# Shaping a Nanobody Against Ribonuclease P Protein

The target was the ribonuclease P protein component from Effusibacillus.

Target sequence: MNSIHRLKDNRDFQKVFQKGKSFANRYLVLYHAPNQLDHYRVGFSVSKKVGNAVVRNRVKRYLREAVRAEGPDPSLPVDFVIIARPSSAGLDFDGFRKNLVHLLMKTGYIKKESRVNK

Starting nanobody, numbered sequentially along the chain: QVQLQESGGGLVQAGGSLRLSCAASGNSVIGLVMGWYRQAPGKEREFVAGINWEGDTKYADSVKGRFTISRDNAKNTVYLQMNSLKPEDTAVYYCAVYFTTDIDDENPERYWGQGTQVTVSS

Predicted structure:
């Protein structure tokens, strides 16, 4: 139902890389920079070493769904770029979700529940 | 704002070796392509070598087999080992950060270091 605002223009990606801060785990890198909007946007960059186009598109879908499920406040004025590293090639959806949550917590964009205590 | 600090340039005899270093600070370079360019007097700046975060490399034909690019991601530092140097390698060598993750991106925005002089005497 709630669509995610996507970064699509190469120039917007470059601005986040130029001006933003980043944090990484084994599978993903999260870049983040302030924007001038009333909502966050997210871009996805999938390493070519993750796989062929079919695999990379699946990884992008998993990341979009993970952002939909676990993303920060929709009104946050921040642009994000999520880089899927080659090590992520074998992850399922839950793997992407958990690793995205880890990065969003460490950067302070989400709080409290991030534990897999179920 | 990213800052780049090159070092290791100097004067060397033909056939000799030098190792250039470039430390990045002031902003994140995690996941980004880094590389080296050079500019000889009266010539345009030209690509020498590039390396992505995962360690994939590209080289200009004129340096293949003689130069090796590497990076230490923990130190945010990229290196250029230059062996079998020739007088035509004489140039100012510039470190670059590319604002892209894709080593095959043809024309990314780049941030340049100040450069370090390499002079190869015959």
């Amino acid at each position: 139902m709630n669509s995610i605002h996507r970064l699509k223009d190469n120039r917007d990606f470059q601005k986040v890389f130029q001006k933003g801060k980043s944090f990484a785990n084994r599978y993903l890198v999260l870049y983040h920079a302030p924007n001038q909007l009333d909502h966050y946007r997210v871009g996805f960059s999938v390493s070519k070493k993750v796989g062929n186009a079919v695999v990379r598109n699946r990884v992008k879908r998993y990341l979009r769904e993970a952002v939909r499920a676990e993303g920060p406040d929709p009104s946050l004025p921040v642009d994000f770029v999520i880089i899927a590293r080659p090590s992520s090639a074998g992850l399922d959806f839950d793997g992407f979700r958990k690793n995205l949550v880890h990065l969003l917590m460490k950067t302070g964009y989400i709080k409290k529940e991030s534990r897999v205590n179920k | 704002q990213v800052q780049l600090q090159e070092s290791g340039g100097g004067l060397v005899q033909a056939g000799g070796s030098l190792r250039l270093s470039c430390a990045a600070s002031g902003n994140s370079v995690i996941g980004l392509v880094m590389g080296w360019y050079r500019q000889a007097p009266g010539k345009e700046r030209e690509f020498v070598a590039g390396i992505n975060w995962e360690g994939d490399t590209k080289y200009a034909d004129s340096v293949k087999g003689r130069f090796t690019i590497s990076r230490d991601n923990a130190k945010n530092t990229v290196y250029l080992q230059m062996n079998s140097l020739k007088p035509e390698d004489t140039a100012v060598y510039y470190c670059a950060v590319y604002f892209t993750t894709d080593i095959d991106d043809e024309n990314p925005e780049r941030y340049w270091g100040q450069g370090t002089q390499v002079t190869v005497s015959s």

Every structure and binding outcome here was predicted by computation rather than measured.

## The hydrophobic centre and its surroundings

In the first design, predicted binding after S28I, W53I and T101Y deteriorated sharply from the baseline, our starting nanobody. Let's look at what those binder residues had been doing. Ser28, in CDR1, hydrogen-bonded to target Ser22, and Trp53, in CDR2, grazed target Arg85. Thr101, in CDR3, lay against target Phe17 and Ile83 while hydrogen-bonding to Ser45. Isoleucine has no hydroxyl, and tyrosine may have been too large for threonine's place, but the mutant had no reliable pose in which to check either idea.

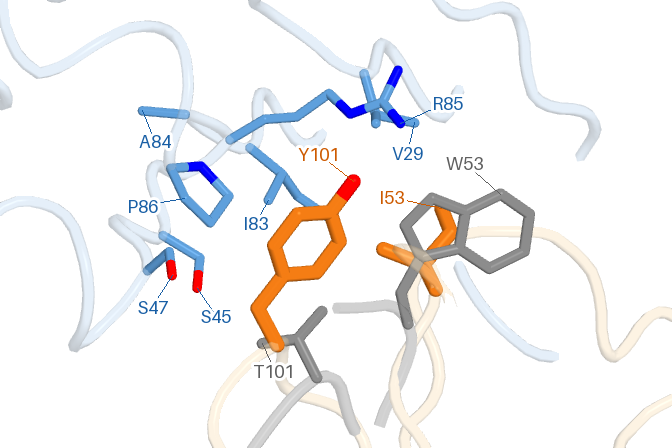
T101Y and W53I near target Ser45, Ile83 and Arg85, with old side chains in gray, new ones in orange and target residues in blue. Each close-up shows one of several predicted models, with close polar atoms joined by dashes; the text counts only contacts that most of the models share.

Against the target, the G31I, D102Y and P108H form was predicted to perform far worse than the baseline. The binder's Gly31, in CDR1, had made no consistent contact, and Pro108, in CDR3, only brushed target Gln14. Asp102, also in CDR3, had formed a salt bridge with target Lys48. Lost charge or altered loop shape could have mattered, since glycine and proline both influence the backbone, but no dependable complex emerged.

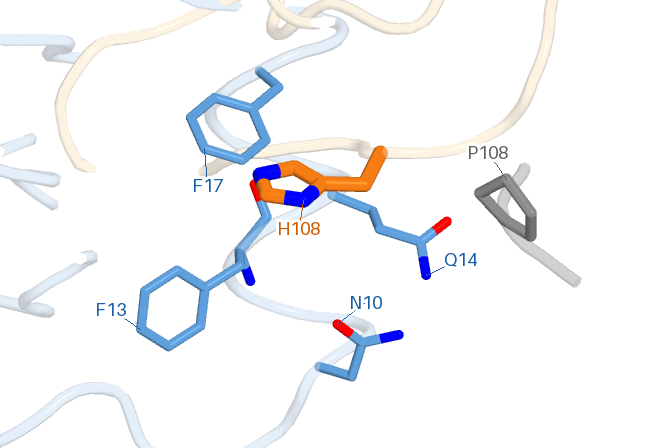
P108H laid onto the earlier design's pose, near target Asn10, Gln14 and Phe17.

E54G, F99Y and T100W, compared with the baseline, came out far worse in the prediction. In the binder, CDR2's Glu54 had rested against target Lys49 and Pro86. CDR3's Phe99 had covered Gln14, Phe17 and Gln18 along a target helix, while its neighbour Thr100 just reached Phe17. Extra bulk may have crowded that helix, although the mutant could not be placed with confidence.

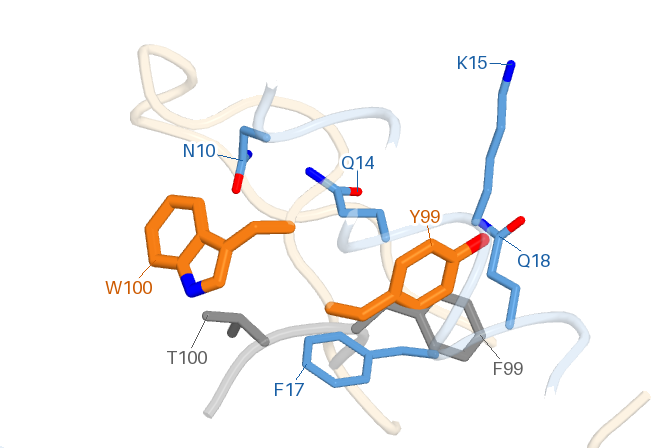
F99Y and T100W laid onto the earlier design's pose, beside target Gln14, Phe17 and Gln18.

With D56Y, D102T and D104W engineered in, the nanobody was expected to be a much looser partner. All three binder aspartates had made salt bridges: Asp56 in CDR2 with target Lys49, and Asp102 and Asp104 in CDR3 with target Lys48. The replacements were neutral, and no convincing pose remained. Removing so much negative charge opposite the lysines was a plausible cause.

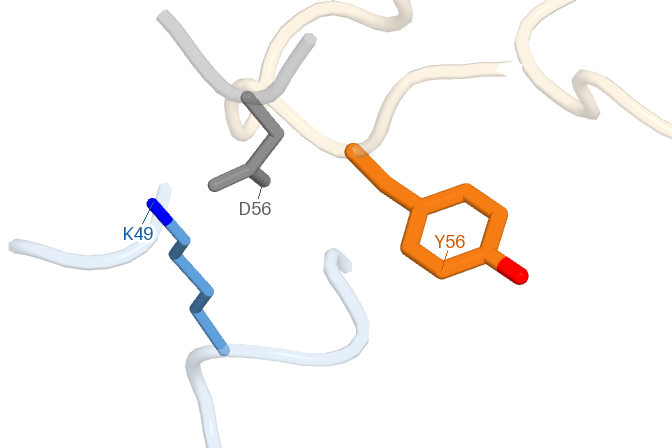
D56Y beside target Lys49.

Next, the binder was changed by L32W and W53Q. What followed for predicted binding was severe impairment. The binder's Leu32, in CDR1, had nestled against target Phe17 and Tyr31, a natural setting for a hydrophobic side chain, whereas Trp53 had little contact. Tryptophan may have overfilled leucine's space, but with two mutations and no trustworthy pose, that remained a guess.

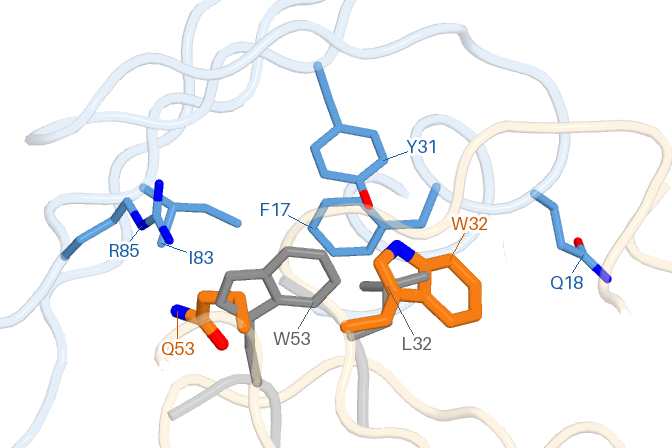
L32W and W53Q with target Phe17, Tyr31 and Arg85.

L32F and T100Y were tried, and modelled binding dropped steeply. Both put aromatic rings where smaller binder residues had met target Phe17. Rings can stack favourably, but they need room, and perhaps there was too little. Again, no clear binding arrangement was found.

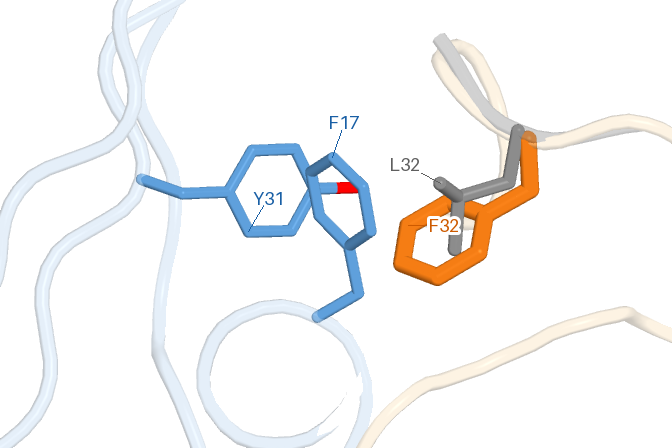
L32F laid onto the earlier design's pose, next to target Phe17 and Tyr31.

Predicted binding after L32E and F99K deteriorated greatly. The binder's Leu32 and Phe99 had both leaned on target Phe17, and the mutant had no credible pose. Burying a charge means stripping away its water, a cost this largely nonpolar patch probably could not repay.

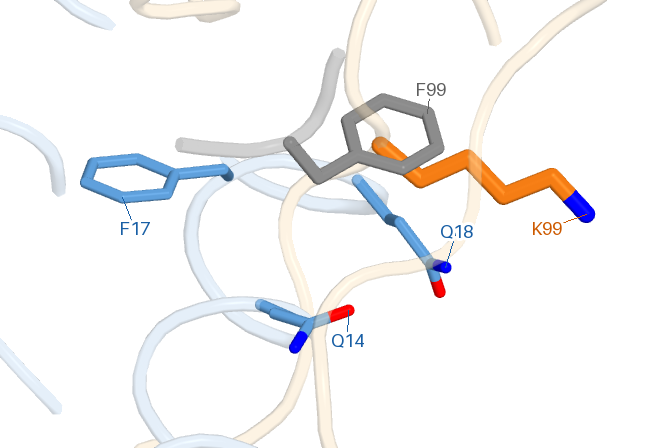
F99K laid onto the earlier design's pose, facing target Gln14, Phe17 and Gln18.

The V29I form performed far worse than the baseline in the calculation. The binder's Val29, in CDR1, had only skimmed target Tyr31, yet one added carbon left the complex without a reliable pose. The contacts did not explain so large an effect.

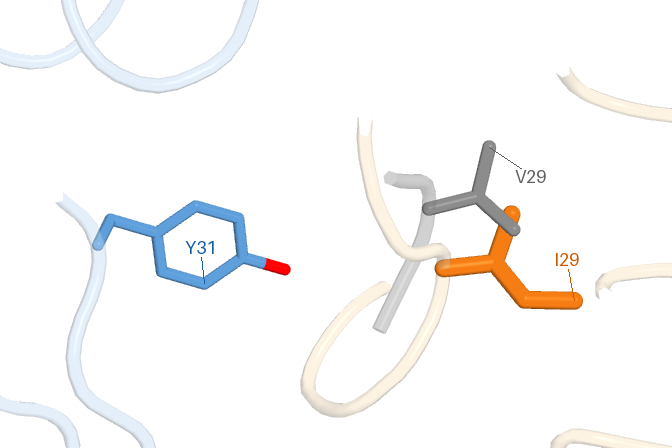
V29I near target Tyr31.

## The acidic residues facing target Lys49

D56E, set against the baseline, gave roughly equivalent predicted binding. The binder's Asp56 had formed a salt bridge with target Lys49, while the longer glutamate made only glancing contact. That suggested this particular bridge was dispensable, at least with a negative charge still nearby. The starting nanobody remained the baseline.

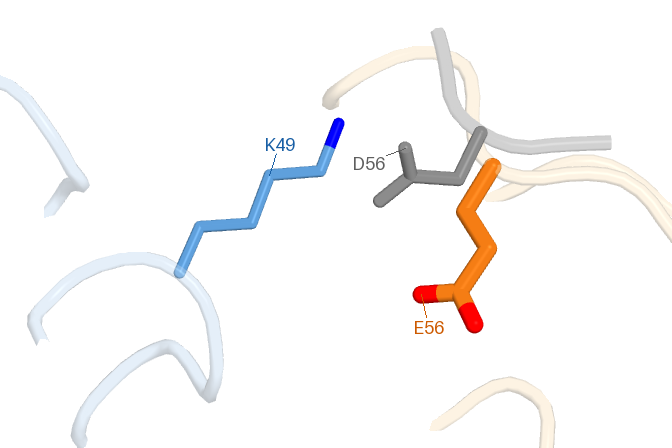
D56E opposite target Lys49.

With E54T built in, the nanobody was predicted to be a looser partner. Like the glutamate before it, the binder's Thr54 sat against target Lys49 and Pro86, and it added a backbone hydrogen bond to Lys49. But a negative charge was gone, and the salt bridge from binder Asp102 to target Lys48 disappeared too. One reading was that this basic patch preferred an acid at position 54.

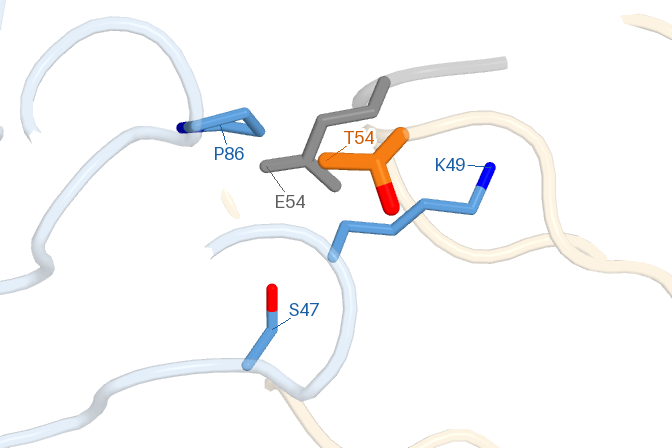
E54T among target Ser47, Lys49 and Pro86.

## CDR3 along the target's helix and strands

The binder was then changed by E109I, and what followed was an enhancement in predicted binding. In CDR3, Ile109 kept glutamate's packing and backbone hydrogen bond with target Gln14, and also reached target Arg11. Elsewhere, binder Asp105 gained a hydrogen bond to Gln14, while binder Asp102 lost its bridge to target Lys48. Notice that a design could lose that bridge and still come out ahead. Isoleucine may have suited the nonpolar stems of arginine and glutamine. E109I was carried forward into the new baseline.

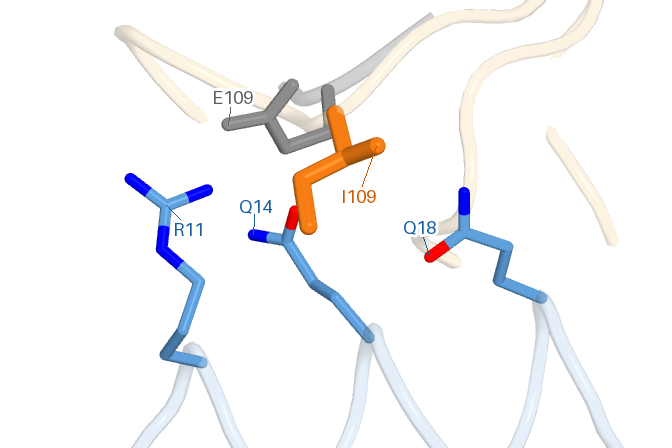
E109I alongside target Arg11, Gln14 and Gln18.

F99N was tried on that baseline, and binding fell sharply, according to the model. The binder's Phe99 had spanned target Gln14, Phe17 and Gln18, and with small, polar asparagine there was no dependable pose. This time position 99 had changed alone, so the loss could be assigned to it, most likely through removal of the ring's broad packing surface.

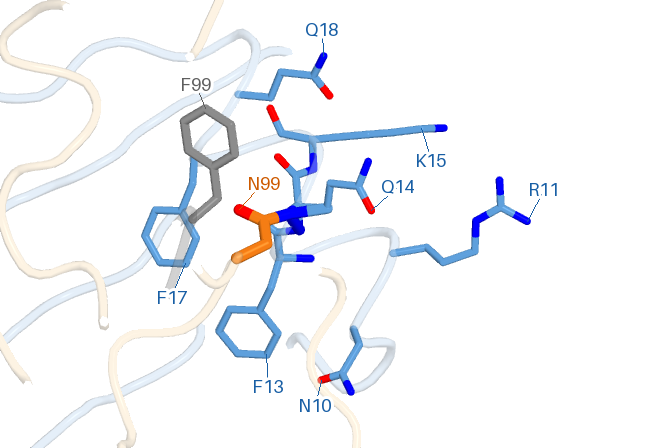
F99N with target Gln14, Phe17, Gln18 and their neighbours.

Predicted binding after V29I and Y98W improved, and both joined the baseline. The binder's Ile29 only brushed target Tyr31, as valine had, and neither tyrosine nor tryptophan at CDR3 position 98 made steady target contact. Binder Ser28 even lost its packing against Tyr31, so the contacts offered no explanation. Remember that V29I alone had fared very badly in the starting nanobody. Here it had both Trp98 and Ile109 for company, which may have changed how the loops accommodated it.

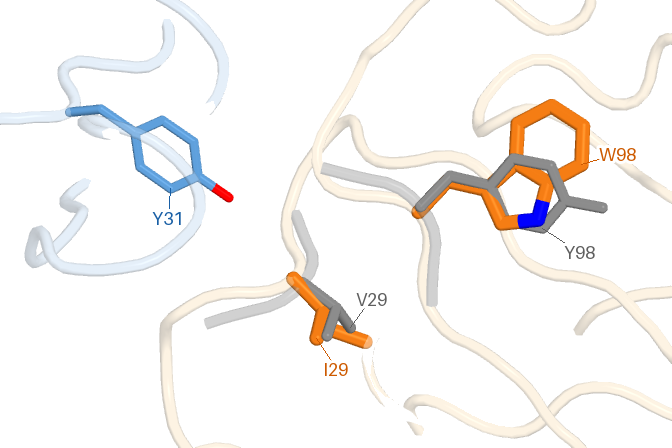
V29I and Y98W, shown with target Tyr31.

Against the target, the T101M form was computed to perform worse than the baseline. The binder's Met101 still touched target Phe17 and Ile83, but lacked threonine's hydrogen bond to Ser45, on a target strand. The binder also lost Asp104's salt bridge to target Lys48 and Glu54's packing on target Pro86, although its Asn27 gained a hydrogen bond to the backbone of target Gly20. Threonine, which stayed, seemed to suit this spot by combining a hydroxyl with compact packing.

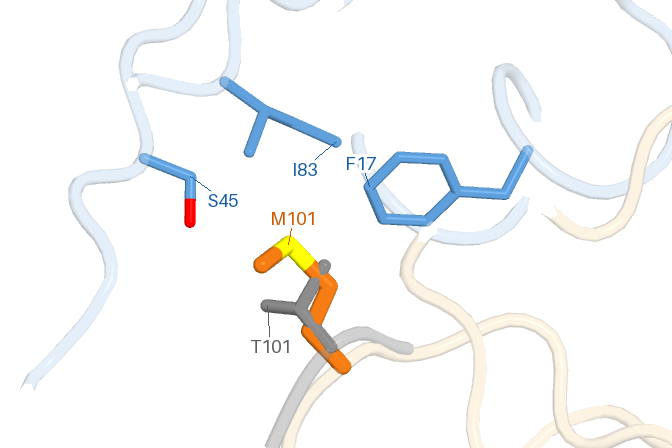
T101M beside target Phe17, Ser45 and Ile83.

## CDR2 and its CDR1 neighbours

N52D and E54D, compared with the baseline, were predicted to be far worse. The binder's Asn52 had made no steady contact. Its Glu54, in this baseline, hydrogen-bonded to target Ser47, made a backbone hydrogen bond with Lys49, and lay against Lys49 and Pro86. In the mutant the pose shifted, with Asp52 forming a salt bridge to target Lys49 and Asp54 one to target Arg85. Binder Asn27 gained hydrogen bonds to the target backbone at Phe17, Gln18 and Gly20.

But look at the centre. Binder Phe99 lost target Gln18, and binder Thr101 lost both target Phe17 and Ser45. The new polar contacts apparently could not make up for that.

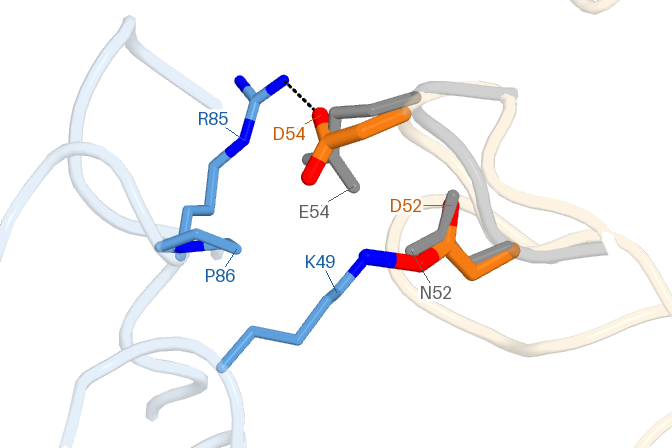
E54D and N52D with the old binder laid onto the new pose, near target Lys49, Arg85 and Pro86.

With M34R, N52D and E54D engineered in, the nanobody was predicted to be a tighter partner, and it became the baseline. The binder's Asp54 kept the contacts glutamate had made with target Ser47, Lys49 and Pro86. Binder positions 34, in CDR1, and 52 had no steady target contact before or after. Only M34R separated this design from the previous one, so arginine made the difference in the presence of these aspartates. Perhaps it balanced their charge or steadied the loops from within, but the target contacts did not reveal how.

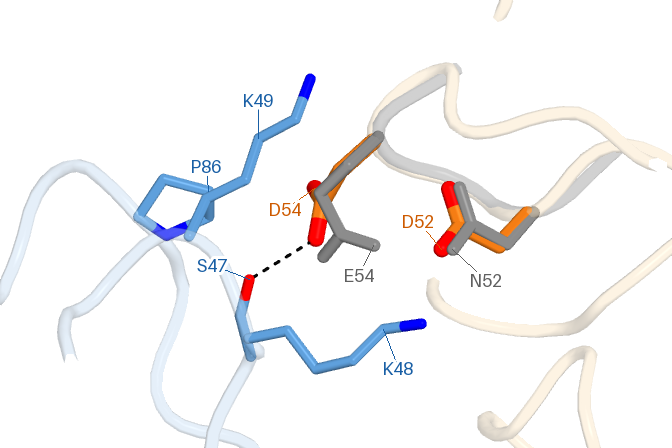
E54D and N52D near target Ser47, Lys48, Lys49 and Pro86.

The binder was changed by L32V and W53Q, and what followed for modelled binding was a large impairment. Its Leu32 had pressed against target Phe17, whereas the shorter valine merely grazed target Tyr31 and Ile83. Binder Gln53 hydrogen-bonded to target Arg85, which tryptophan had hardly touched, and binder Asp52 gained a salt bridge to target Lys49. Yet the pose moved, and the binder lost its hydrogen bonds from Ser28 to target Ser22 and from Asp54 to target Ser47 and Lys49. Either mutation could have unseated it, and neither was kept.

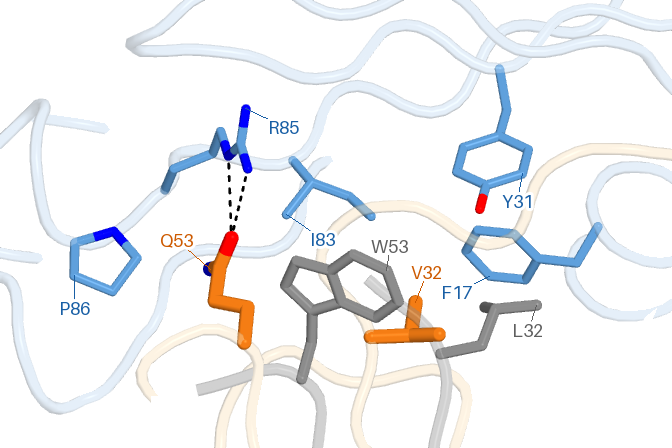
L32V and W53Q with target Phe17, Tyr31, Ile83 and Arg85.

## The whole interface

The best design carried V29I, M34R, N52D, E54D, Y98W and E109I. It had a confidently modelled interface and was predicted to bind far better than the starting nanobody.

Final sequence: QVQLQESGGGLVQAGGSLRLSCAASGNSIIGLVRGWYRQAPGKEREFVAGIDWDGDTKYADSVKGRFTISRDNAKNTVYLQMNSLKPEDTAVYYCAVWFTTDIDDENPIRYWGQGTQVTVSS

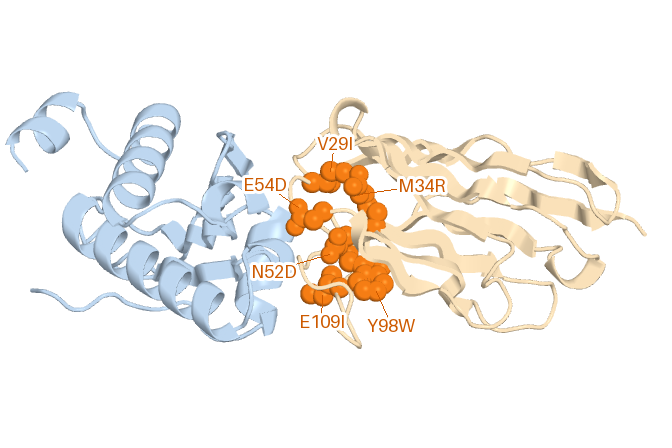
The final complex, with the target in pale blue, the binder in pale orange and the side chains that differ from the start as orange spheres.

So what did this target want? The predictions favored a close fit around target Phe17, supplied by the binder's Leu32, Phe99 and Thr101. Single mutations supported a hydrophobic ring at 99 and a small, hydroxyl-bearing side chain at 101. The case for leucine at 32 was less direct, because its replacements always came with other mutations.

Around that centre, the predictions favored acids at binder positions 54 and 104, facing target Lys49 and Lys48, and isoleucine over glutamate at 109, against target Gln14. In the best design, binder Asp105 hydrogen-bonded to target Asn10 and Gln14. In CDR1, polar Asn27 and Ser28 bonded to target Gly20 and Ser22, while Ile30 packed against target Val29 and made a backbone hydrogen bond with Tyr31. The binder's Ile29, Arg34, Asp52 and Trp98 made little or no contact, and were favored only as parts of combinations.

The predictions argued against combinations that added bulk or charge around target Phe17, stripped several acids at once, or gained new salt bridges at the price of shifting the binder off its central contacts.